Target, a bacterial GIY-YIG domain-containing protein: MFYIYALSSINRNYIYVGMTENIDNRVARHQSGREKTTRPYRPFKLIFTEVLDVERSEAREREKYWKSGIGKEKLRLIRDKK

Starting antibody Fv: VH: QVQLQESGPGLVKPSETLSLTCTVSGFSVSSYNLHWVRQAPGKGLEWLGVIKPSGSTNYNTPFTSRLTISVDTSKNQFSLKLSSVTAADTAVYYCARSKQRAFDHWGQGTLVTVSS VL: EIVLTQSPDFQSVTPKEKVTITCRASQSLQLLLHWYQQKPDQSPKLLIKHIYISESGIPSRFSGSGSGTDFTLTINSLEAEDAATYYCQQGREKPWTFGQGTKLEIK

This is the structural model for those sequences.
């Protein structure tokens, strides 16, 4: 089982998309600054999650979609929802 | 827009079969996991089971011998049959849709009383 | 089966106060913990899914937090319309289960 997730920076215009099997650990690593790529953009809000009971290759295709320009645009709409 | 609505008899005799139908609009029954959840008067929520788009079902352990969930795609409906009912089956019955393992839409619920 | 235990069972609260409701799971839920509001004679309404994610139309005073086995629903400034019973639910493994509920009353 894989999780696709999107983190939105609270203070910056920045959305990070990731994939993991251990979402608790991965979100904690981003928030604590143990992920180099996202460290400068802390703190984060988890704005999107998708749970997938699929093979890793299919989960990576789904991750690729959400990392794409189209996927990121949908994530911005989700972020900006009231 | 997304709506679920339970229908069926409000009174069922002991040992008989409780039969409910959920009519769905705003989405297709073939596209979502569909559940039945019940709530005995003054009590909490109890998950009964699910039917998936594949037609595969999973039932809560106490109900595996008595519960059938089925779908009618042509009517955009799914149903519950619970056999051999007793007073302990008196409850409000909800149909619900799940998305990402949460129940994002619920019917209004229907009270079913099991009484002679 | 995963048991969810809520605290408190009942709470009487003054408007505008902060309210916290806890849910403790017998096993790790890995995000798959959700919160519902049920007002008298109504069906449950999904407030928050995946611990943190508010559903569309849910007032910003509602928030969720936690991880692993310990989870919290917070109502930052309680309003009279928030009088309801609140349930947590896990979707980690079948059978899917609910907490016993927390009834909130307004003074």
């Amino acid at each position: 089982m894989f999780y696709i997730y999107a983190l939105s920076s609270i203070n910056r215009n920045y959305i990070y998309v990731g994939m993991t099997e251990n979402i608790d650990n991965r979100v904690a690593r981003h928030q604590s600054g143990r992920e180099k790529t996202t460290r400068p953009y802390r703190p984060f809000k988890l704005i999107f999650t998708e749970v997938l009971d699929v093979e890793r290759s299919e989960a990576r295709e789904r991750e690729k979609y959400w990392k794409s320009g189209i996927g990121k645009e949908k994530l911005r709409l989700i972020r900006d929802k009231k | 827009q997304v709506q679920l609505q339970e229908s069926g008899p409000g009174l069922v005799k002991p040992s008989e079969t409780l039969s409910l139908t959920c009519t769905v609009s705003g989405f297709s029954v073939s596209s979502y996991n569909l559940h039945w959840v019940r709530q005995a008067p003054g009590k909490g929520l109890e998950w009964l089971g699910v039917i998936k788009p594949s037609g595969s079902t999973n039932y809560n352990t106490p109900f595996t011998s008595r519960l059938t969930i089925s779908v009618d795609t042509s009517k955009n409906q799914f149903s519950l049959k619970l056999s051999s009912v007793t007073a302990a089956d008196t409850a409000v019955y909800y149909c619900a849709r799940s998305k990402q393992r949460a129940f994002d839409h619920w019917g209004q619920g229907t009270l079913v009383t099991v009484s002679s | 089966e995963i048991v969810l235990t809520q605290s408190p069972d009942f709470q009487s609260v003054t408007p505008k106060e902060k309210v916290t409701i806890t849910c403790r799971a017998s096993q790790s839920l890995q995000l798959l913990l959700h919160w519902y509001q049920q007002k008298p004679d109504q069906s449950p309404k999904l407030l928050i899914k995946h611990i943190y994610i508010s559903e569309s139309g849910i007032p910003s005073r509602f928030s969720g937090s936690g991880s692993g086995t310990d989870f919290t629903l917070t109502i930052n400034s309680l309003e009279a319309e928030d009088a309801a019973t609140y349930y947590c639910q896990q979707g980690r493994e079948k059978p899917w289960t609910f907490g016993q509920g927390t009834k909130l009353e307004i003074k």

Binder residues carry the prefix H: (heavy chain) or L: (light chain), target residues have none, and each chain is numbered sequentially. Binding was never measured, and all structures and outcomes here are computed predictions.

The site centred on the target's strand residues Y3 and L46 to V51, bordered by M1, D53 and the stretch from N22 to D24. In the starting design, CDR-L2 lay against L46, I47 and T49, while CDR-L1 reached M1, Y3, T49 and N22 to D24. CDR-H3 met M1, E50, V51 and D53.

The first variant combined H:K99D with L:Y52F, and predicted binding was greatly enhanced. Neither residue at H:99 made steady contact with the target. In CDR-L2, the tyrosine had rested on L46, whereas phenylalanine also reached I47 and F48. Shedding the hydroxyl may have suited this hydrophobic patch, though the variant could not separate the two swaps. Both were carried forward.

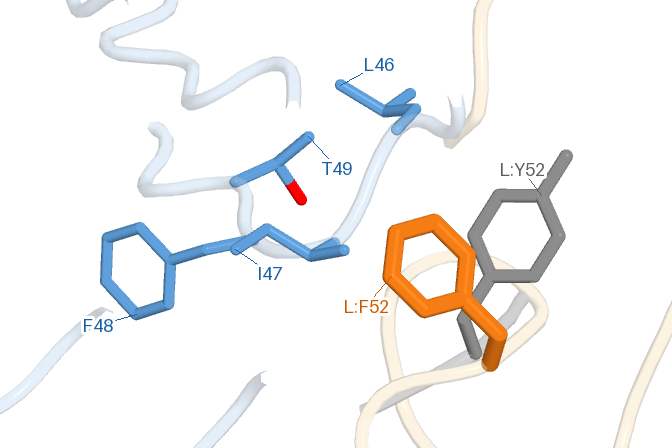
L:Y52F near L46, I47, F48 and T49, with the old binder laid onto the new pose, the old side chain gray, the new one orange and target residues blue. Throughout, dashed lines are the polar contacts of just the one model drawn; the discussion ignores those that don't recur across predictions.

H:Q100L with H:R101M, both in CDR-H3, sharply weakened predicted binding. The glutamine had hydrogen-bonded to the backbone of V51, and the arginine had formed a salt bridge with D53. Hydrophobic side chains can supply neither interaction, a plausible cause, but the variant could not be placed reliably on the target.

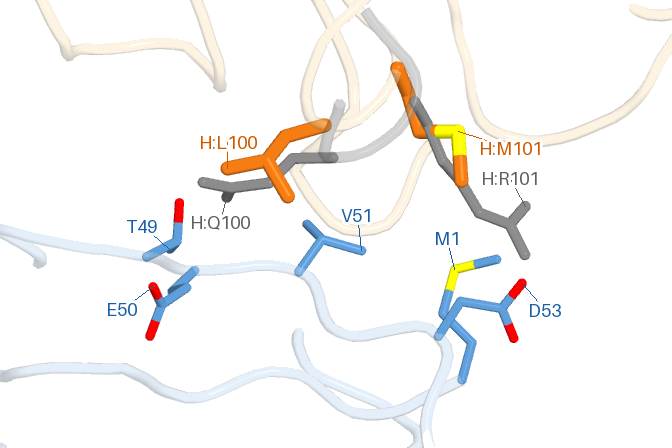
H:Q100L and H:R101M with target residues M1, E50, V51 and D53.

By the model's reckoning, the L:E93S variant was a weaker binder than the best design so far. The swap removed a negative charge from CDR-L3, but neither side chain touched the target consistently, so the contacts did not explain the loss.

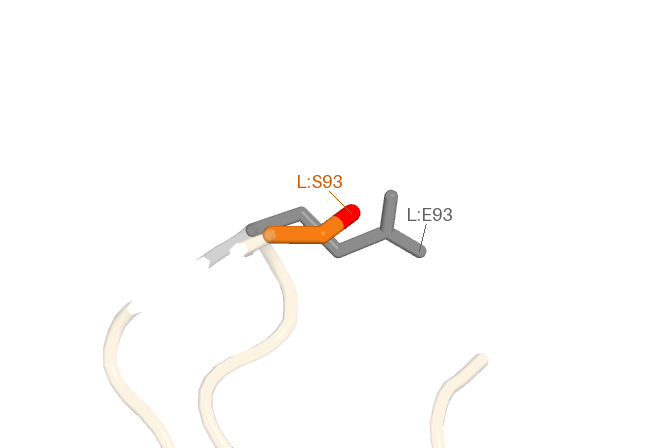
L:E93S, with no target residue near enough to be drawn.

With L:I53Q, the complex was predicted to be more stable. Isoleucine at this CDR-L2 position had simply leaned on F48. Glutamine kept that contact, reached T49 and hydrogen-bonded to both its backbone and its side chain. These bonds apparently outweighed the lost contacts of L:L31 with I23 and L:H50 with E50, and the swap was kept.

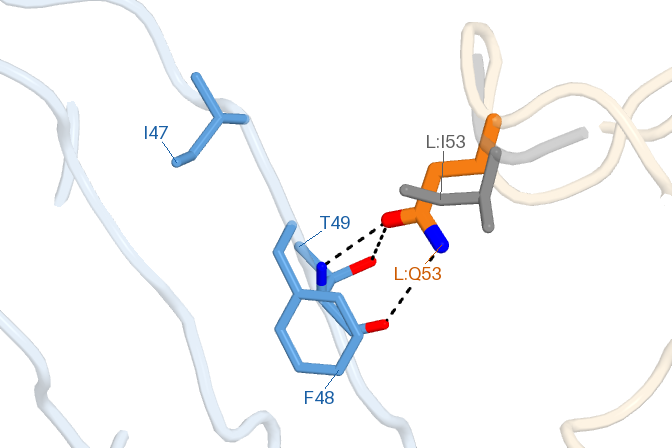
L:I53Q beside target residues I47, F48 and T49.

Next came L:F52R, which greatly diminished modelled binding. The phenyl ring had lain against L46 and I47, but arginine only grazed L46, and neighbouring L:Q53 lost touch with F48. A flexible, charged side chain was probably a poor cover for this nonpolar surface.

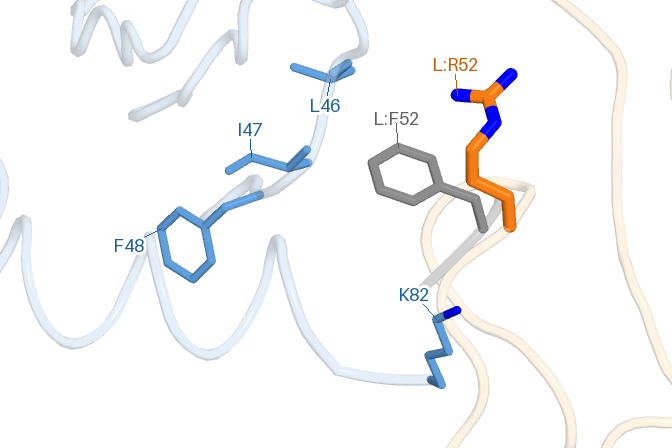
L:F52R with target residues L46, I47, F48 and K82.

L:Q53E also weakened predicted binding by a wide margin. Glutamate scarcely met T49, and the hydrogen bonds and F48 contact disappeared, although L:L31 regained I23. Glutamate has nearly the shape of glutamine but is charged and lacks its hydrogen-bond donor, which suggested that the amide itself mattered.

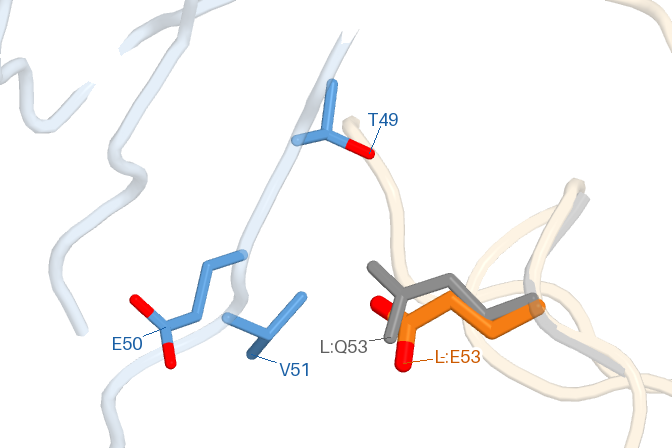
L:Q53E near target residues T49, E50 and V51, with the old binder laid onto the new pose.

The model rated the H:Q100F variant a far weaker binder than the best design so far. Glutamine had sat against E50 while bonding to the V51 backbone. No trustworthy pose emerged for the variant, but phenylalanine, like the leucine tried earlier, has no polar side-chain group to offer a strand backbone.

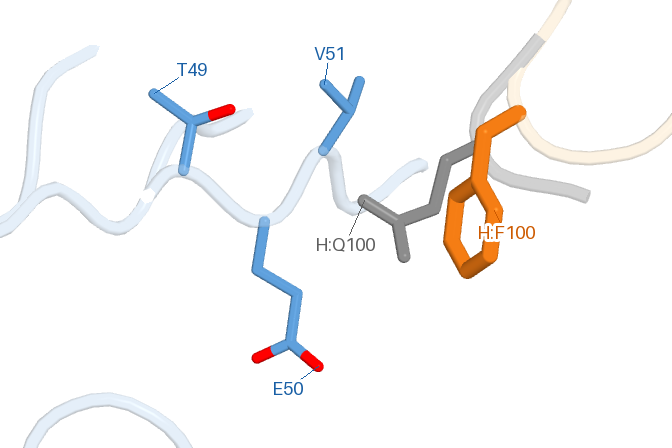
H:Q100F beside target residues T49, E50 and V51.

Once the binder acquired H:R101I, the computed complex was much less stable. Isoleucine still touched M1 but could not replace the salt bridge to D53. Elsewhere, L:Q30 lost its bond to the D24 backbone and L:L32 parted from M1. Hydrophobic contact alone seemed insufficient at H:101.

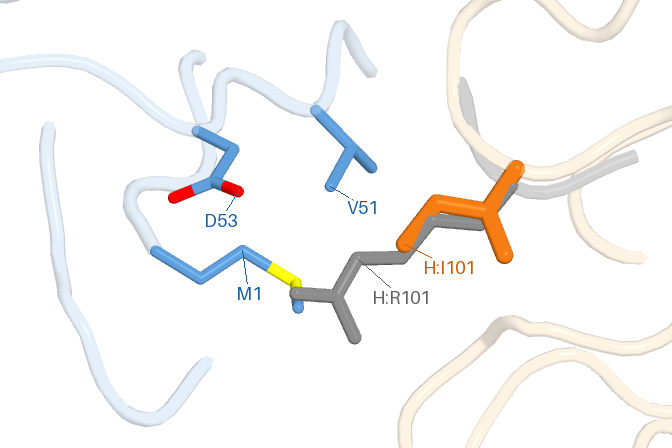
H:R101I with target residues M1, V51 and D53.

The reversal L:F52Y was then examined, and predicted binding fell steeply. Phenylalanine had contacted L46 and I47, whereas tyrosine now held no steady contact, although L:L32 gained one with Y3. The rings differ only by a hydroxyl, which is costly to bury without a partner. This single swap supported the idea that L:Y52F had contributed to the first variant's gain.

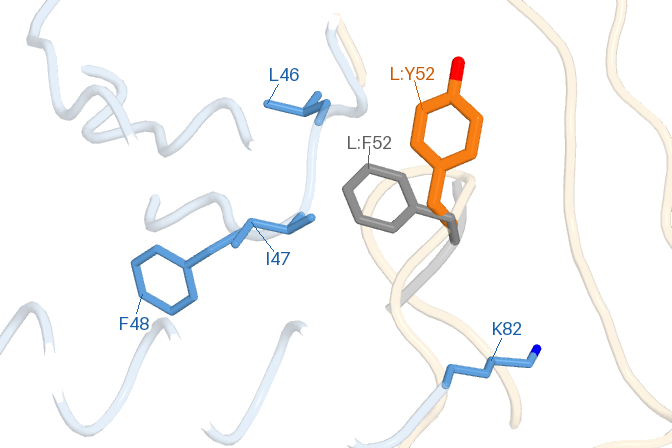
L:F52Y with target residues L46, I47, F48 and K82.

Pairing L:Q30K with L:Q53T severely weakened modelled binding. In CDR-L1, L:Q30 had hydrogen-bonded to N22 and to the backbones of I23 and D24, at the start of a helix. Lysine retained only the bond from its own backbone to Y3. The shorter threonine at L:53 merely brushed T49, while L:L31 regained I23. Both swaps removed hydrogen bonds, so either could have been responsible.

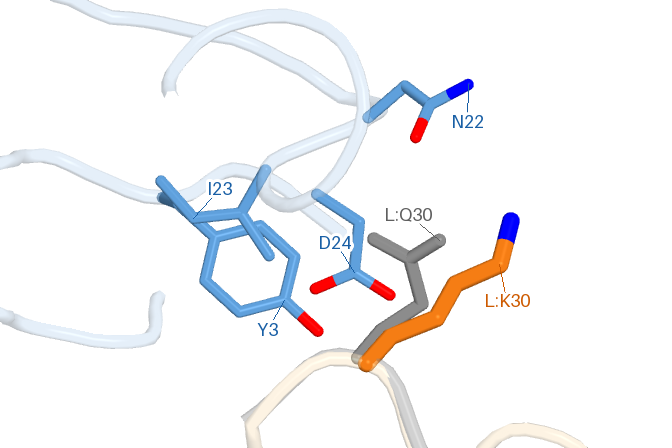
L:Q30K among target residues Y3, N22, I23 and D24.

According to the model, the L:I51G variant was a stronger binder than the best design so far. Neither residue contacted the target steadily, but other contacts shifted: L:F52 gained T49, L:L32 gained Y3, and L:L31 traded Y3 and T49 for I23. Glycine permits backbone shapes that isoleucine cannot adopt, so it may have let CDR-L2 settle differently. The swap was carried forward.

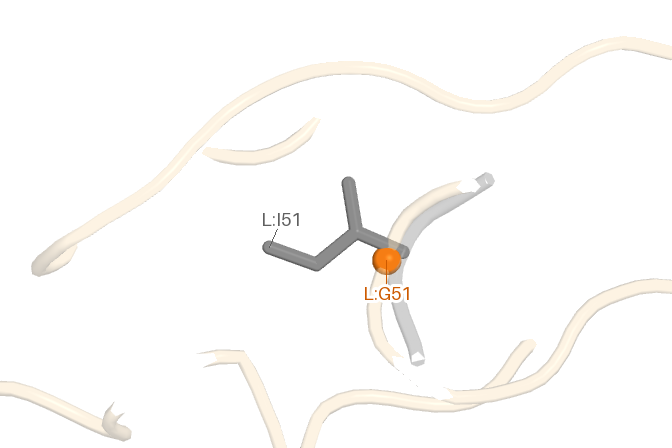
L:I51G, with no target residue within drawing distance.

With H:R101Y, the complex was expected to be less stable. Tyrosine preserved the M1 contact and added V51, but gave up the salt bridge to D53. As with isoleucine, nonpolar contact apparently could not make up for the missing charge pair.

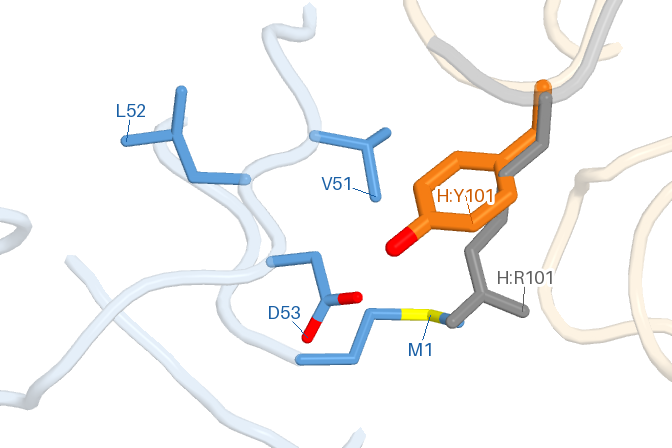
H:R101Y with target residues M1, V51, L52 and D53.

The next variant joined L:H50Y to L:F52M, and computed binding was greatly diminished. Tyrosine stayed against V51 but lacked the histidine's hydrogen bond to T49, and methionine kept the phenylalanine's contacts except for I47. CDR-L1 gained some interactions, but H:Q100 let go of E50 and V51, and H:R101 lost its salt bridge. The disturbance thus spread to the heavy chain and could not be assigned to either swap alone.

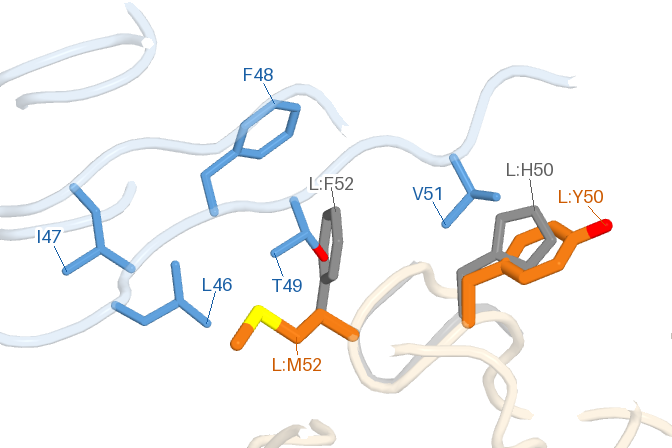
L:H50Y and L:F52M near target residues L46 to T49 and V51, with the old binder laid onto the new pose.

L:L31R together with L:F52W strongly weakened predicted binding. Arginine kept the leucine's contact with I23, reached L46 and formed a salt bridge with D24. Tryptophan covered L46 to F48 but not T49, and L:Q53 lost its bond to the T49 backbone. The larger residues may have pushed CDR-L2 out of position, a reminder that a new salt bridge need not improve a design.

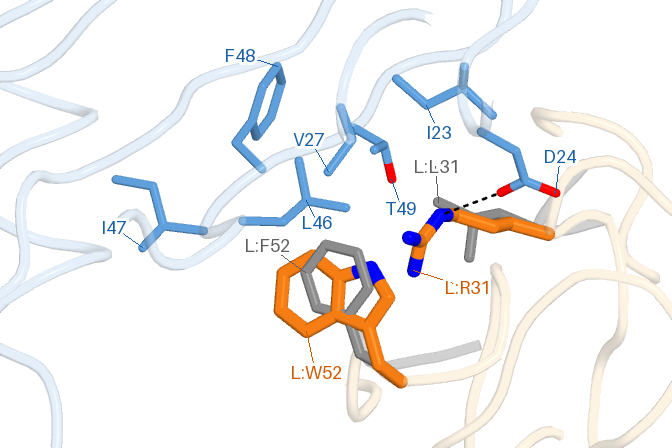
L:L31R and L:F52W with target residues I23, D24 and L46 to T49.

The model judged the variant carrying H:S54D and H:N58D about as good a binder as the best design so far. Both positions lay in CDR-H2 and had no steady target contact before or after, consistent with the added charges mattering little. The swaps were not kept.

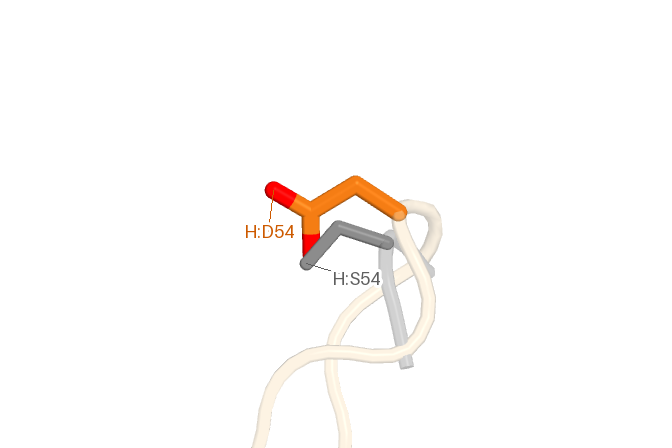
H:S54D, with no target residue close enough to appear.

Given L:L29W and L:Q53D, the modelled complex became far less stable. Leucine and tryptophan at L:29 each only skimmed Y3. Aspartate at L:53 lost the F48 contact and the hydrogen bonds to T49. That echoed the glutamate result and made the short, acidic side chain a likely cause, though the tryptophan could also have contributed.

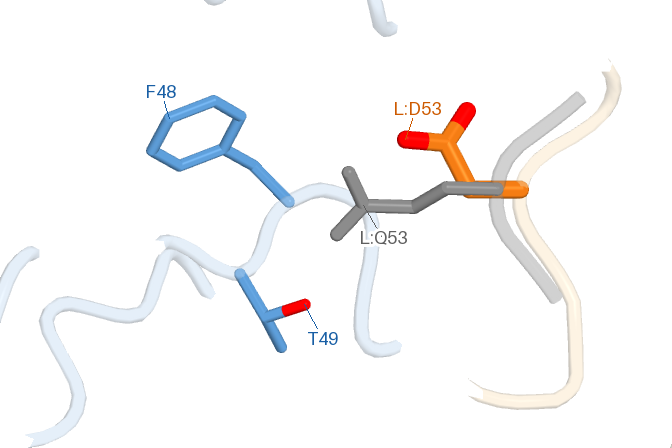
L:Q53D beside target residues F48 and T49.

When L:L32Y was examined, predicted binding dropped sharply. This CDR-L1 leucine had nestled among M1, Y3 and V51. Tyrosine may have been too bulky or too polar for that space, but the pose was too uncertain to show its contacts.

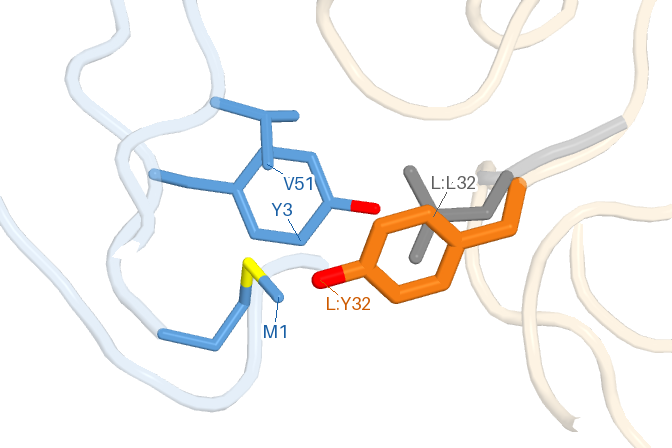
L:L32Y among target residues M1, Y3 and V51.

The best design overall carried H:K99D, L:I51G, L:Y52F and L:I53Q. It had a confidently modelled interface and was predicted to bind far better than the start.

Final sequence: VH: QVQLQESGPGLVKPSETLSLTCTVSGFSVSSYNLHWVRQAPGKGLEWLGVIKPSGSTNYNTPFTSRLTISVDTSKNQFSLKLSSVTAADTAVYYCARSDQRAFDHWGQGTLVTVSS VL: EIVLTQSPDFQSVTPKEKVTITCRASQSLQLLLHWYQQKPDQSPKLLIKHGFQSESGIPSRFSGSGSGTDFTLTINSLEAEDAATYYCQQGREKPWTFGQGTKLEIK

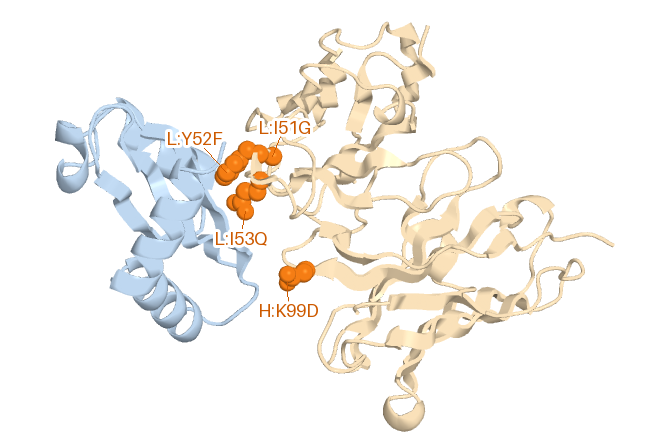
The whole final complex, with the target pale blue, the binder pale orange and side chains that differ from the start as orange spheres.

Against this target, the predictions favored a binder that met the L46 to V51 strand with both nonpolar contact and hydrogen bonds. That meant phenylalanine at L:52 over L46 to T49, glutamine at L:53 bonding to T49, and glutamine at H:100 bonding to the V51 backbone. Arginine at H:101 supplied a positive partner for D53, leucine at L:32 fitted among M1, Y3 and V51, and glycine at L:51 seemed to help indirectly. L:Q30 and L:H50 contributed hydrogen bonds and L:L31 a contact with I23, though each was changed only alongside another swap.

The predictions disfavored arginine or tyrosine at L:52, acidic residues at L:53, tyrosine at L:32, serine at L:93, hydrophobic replacements at H:100 and loss of the positive charge at H:101.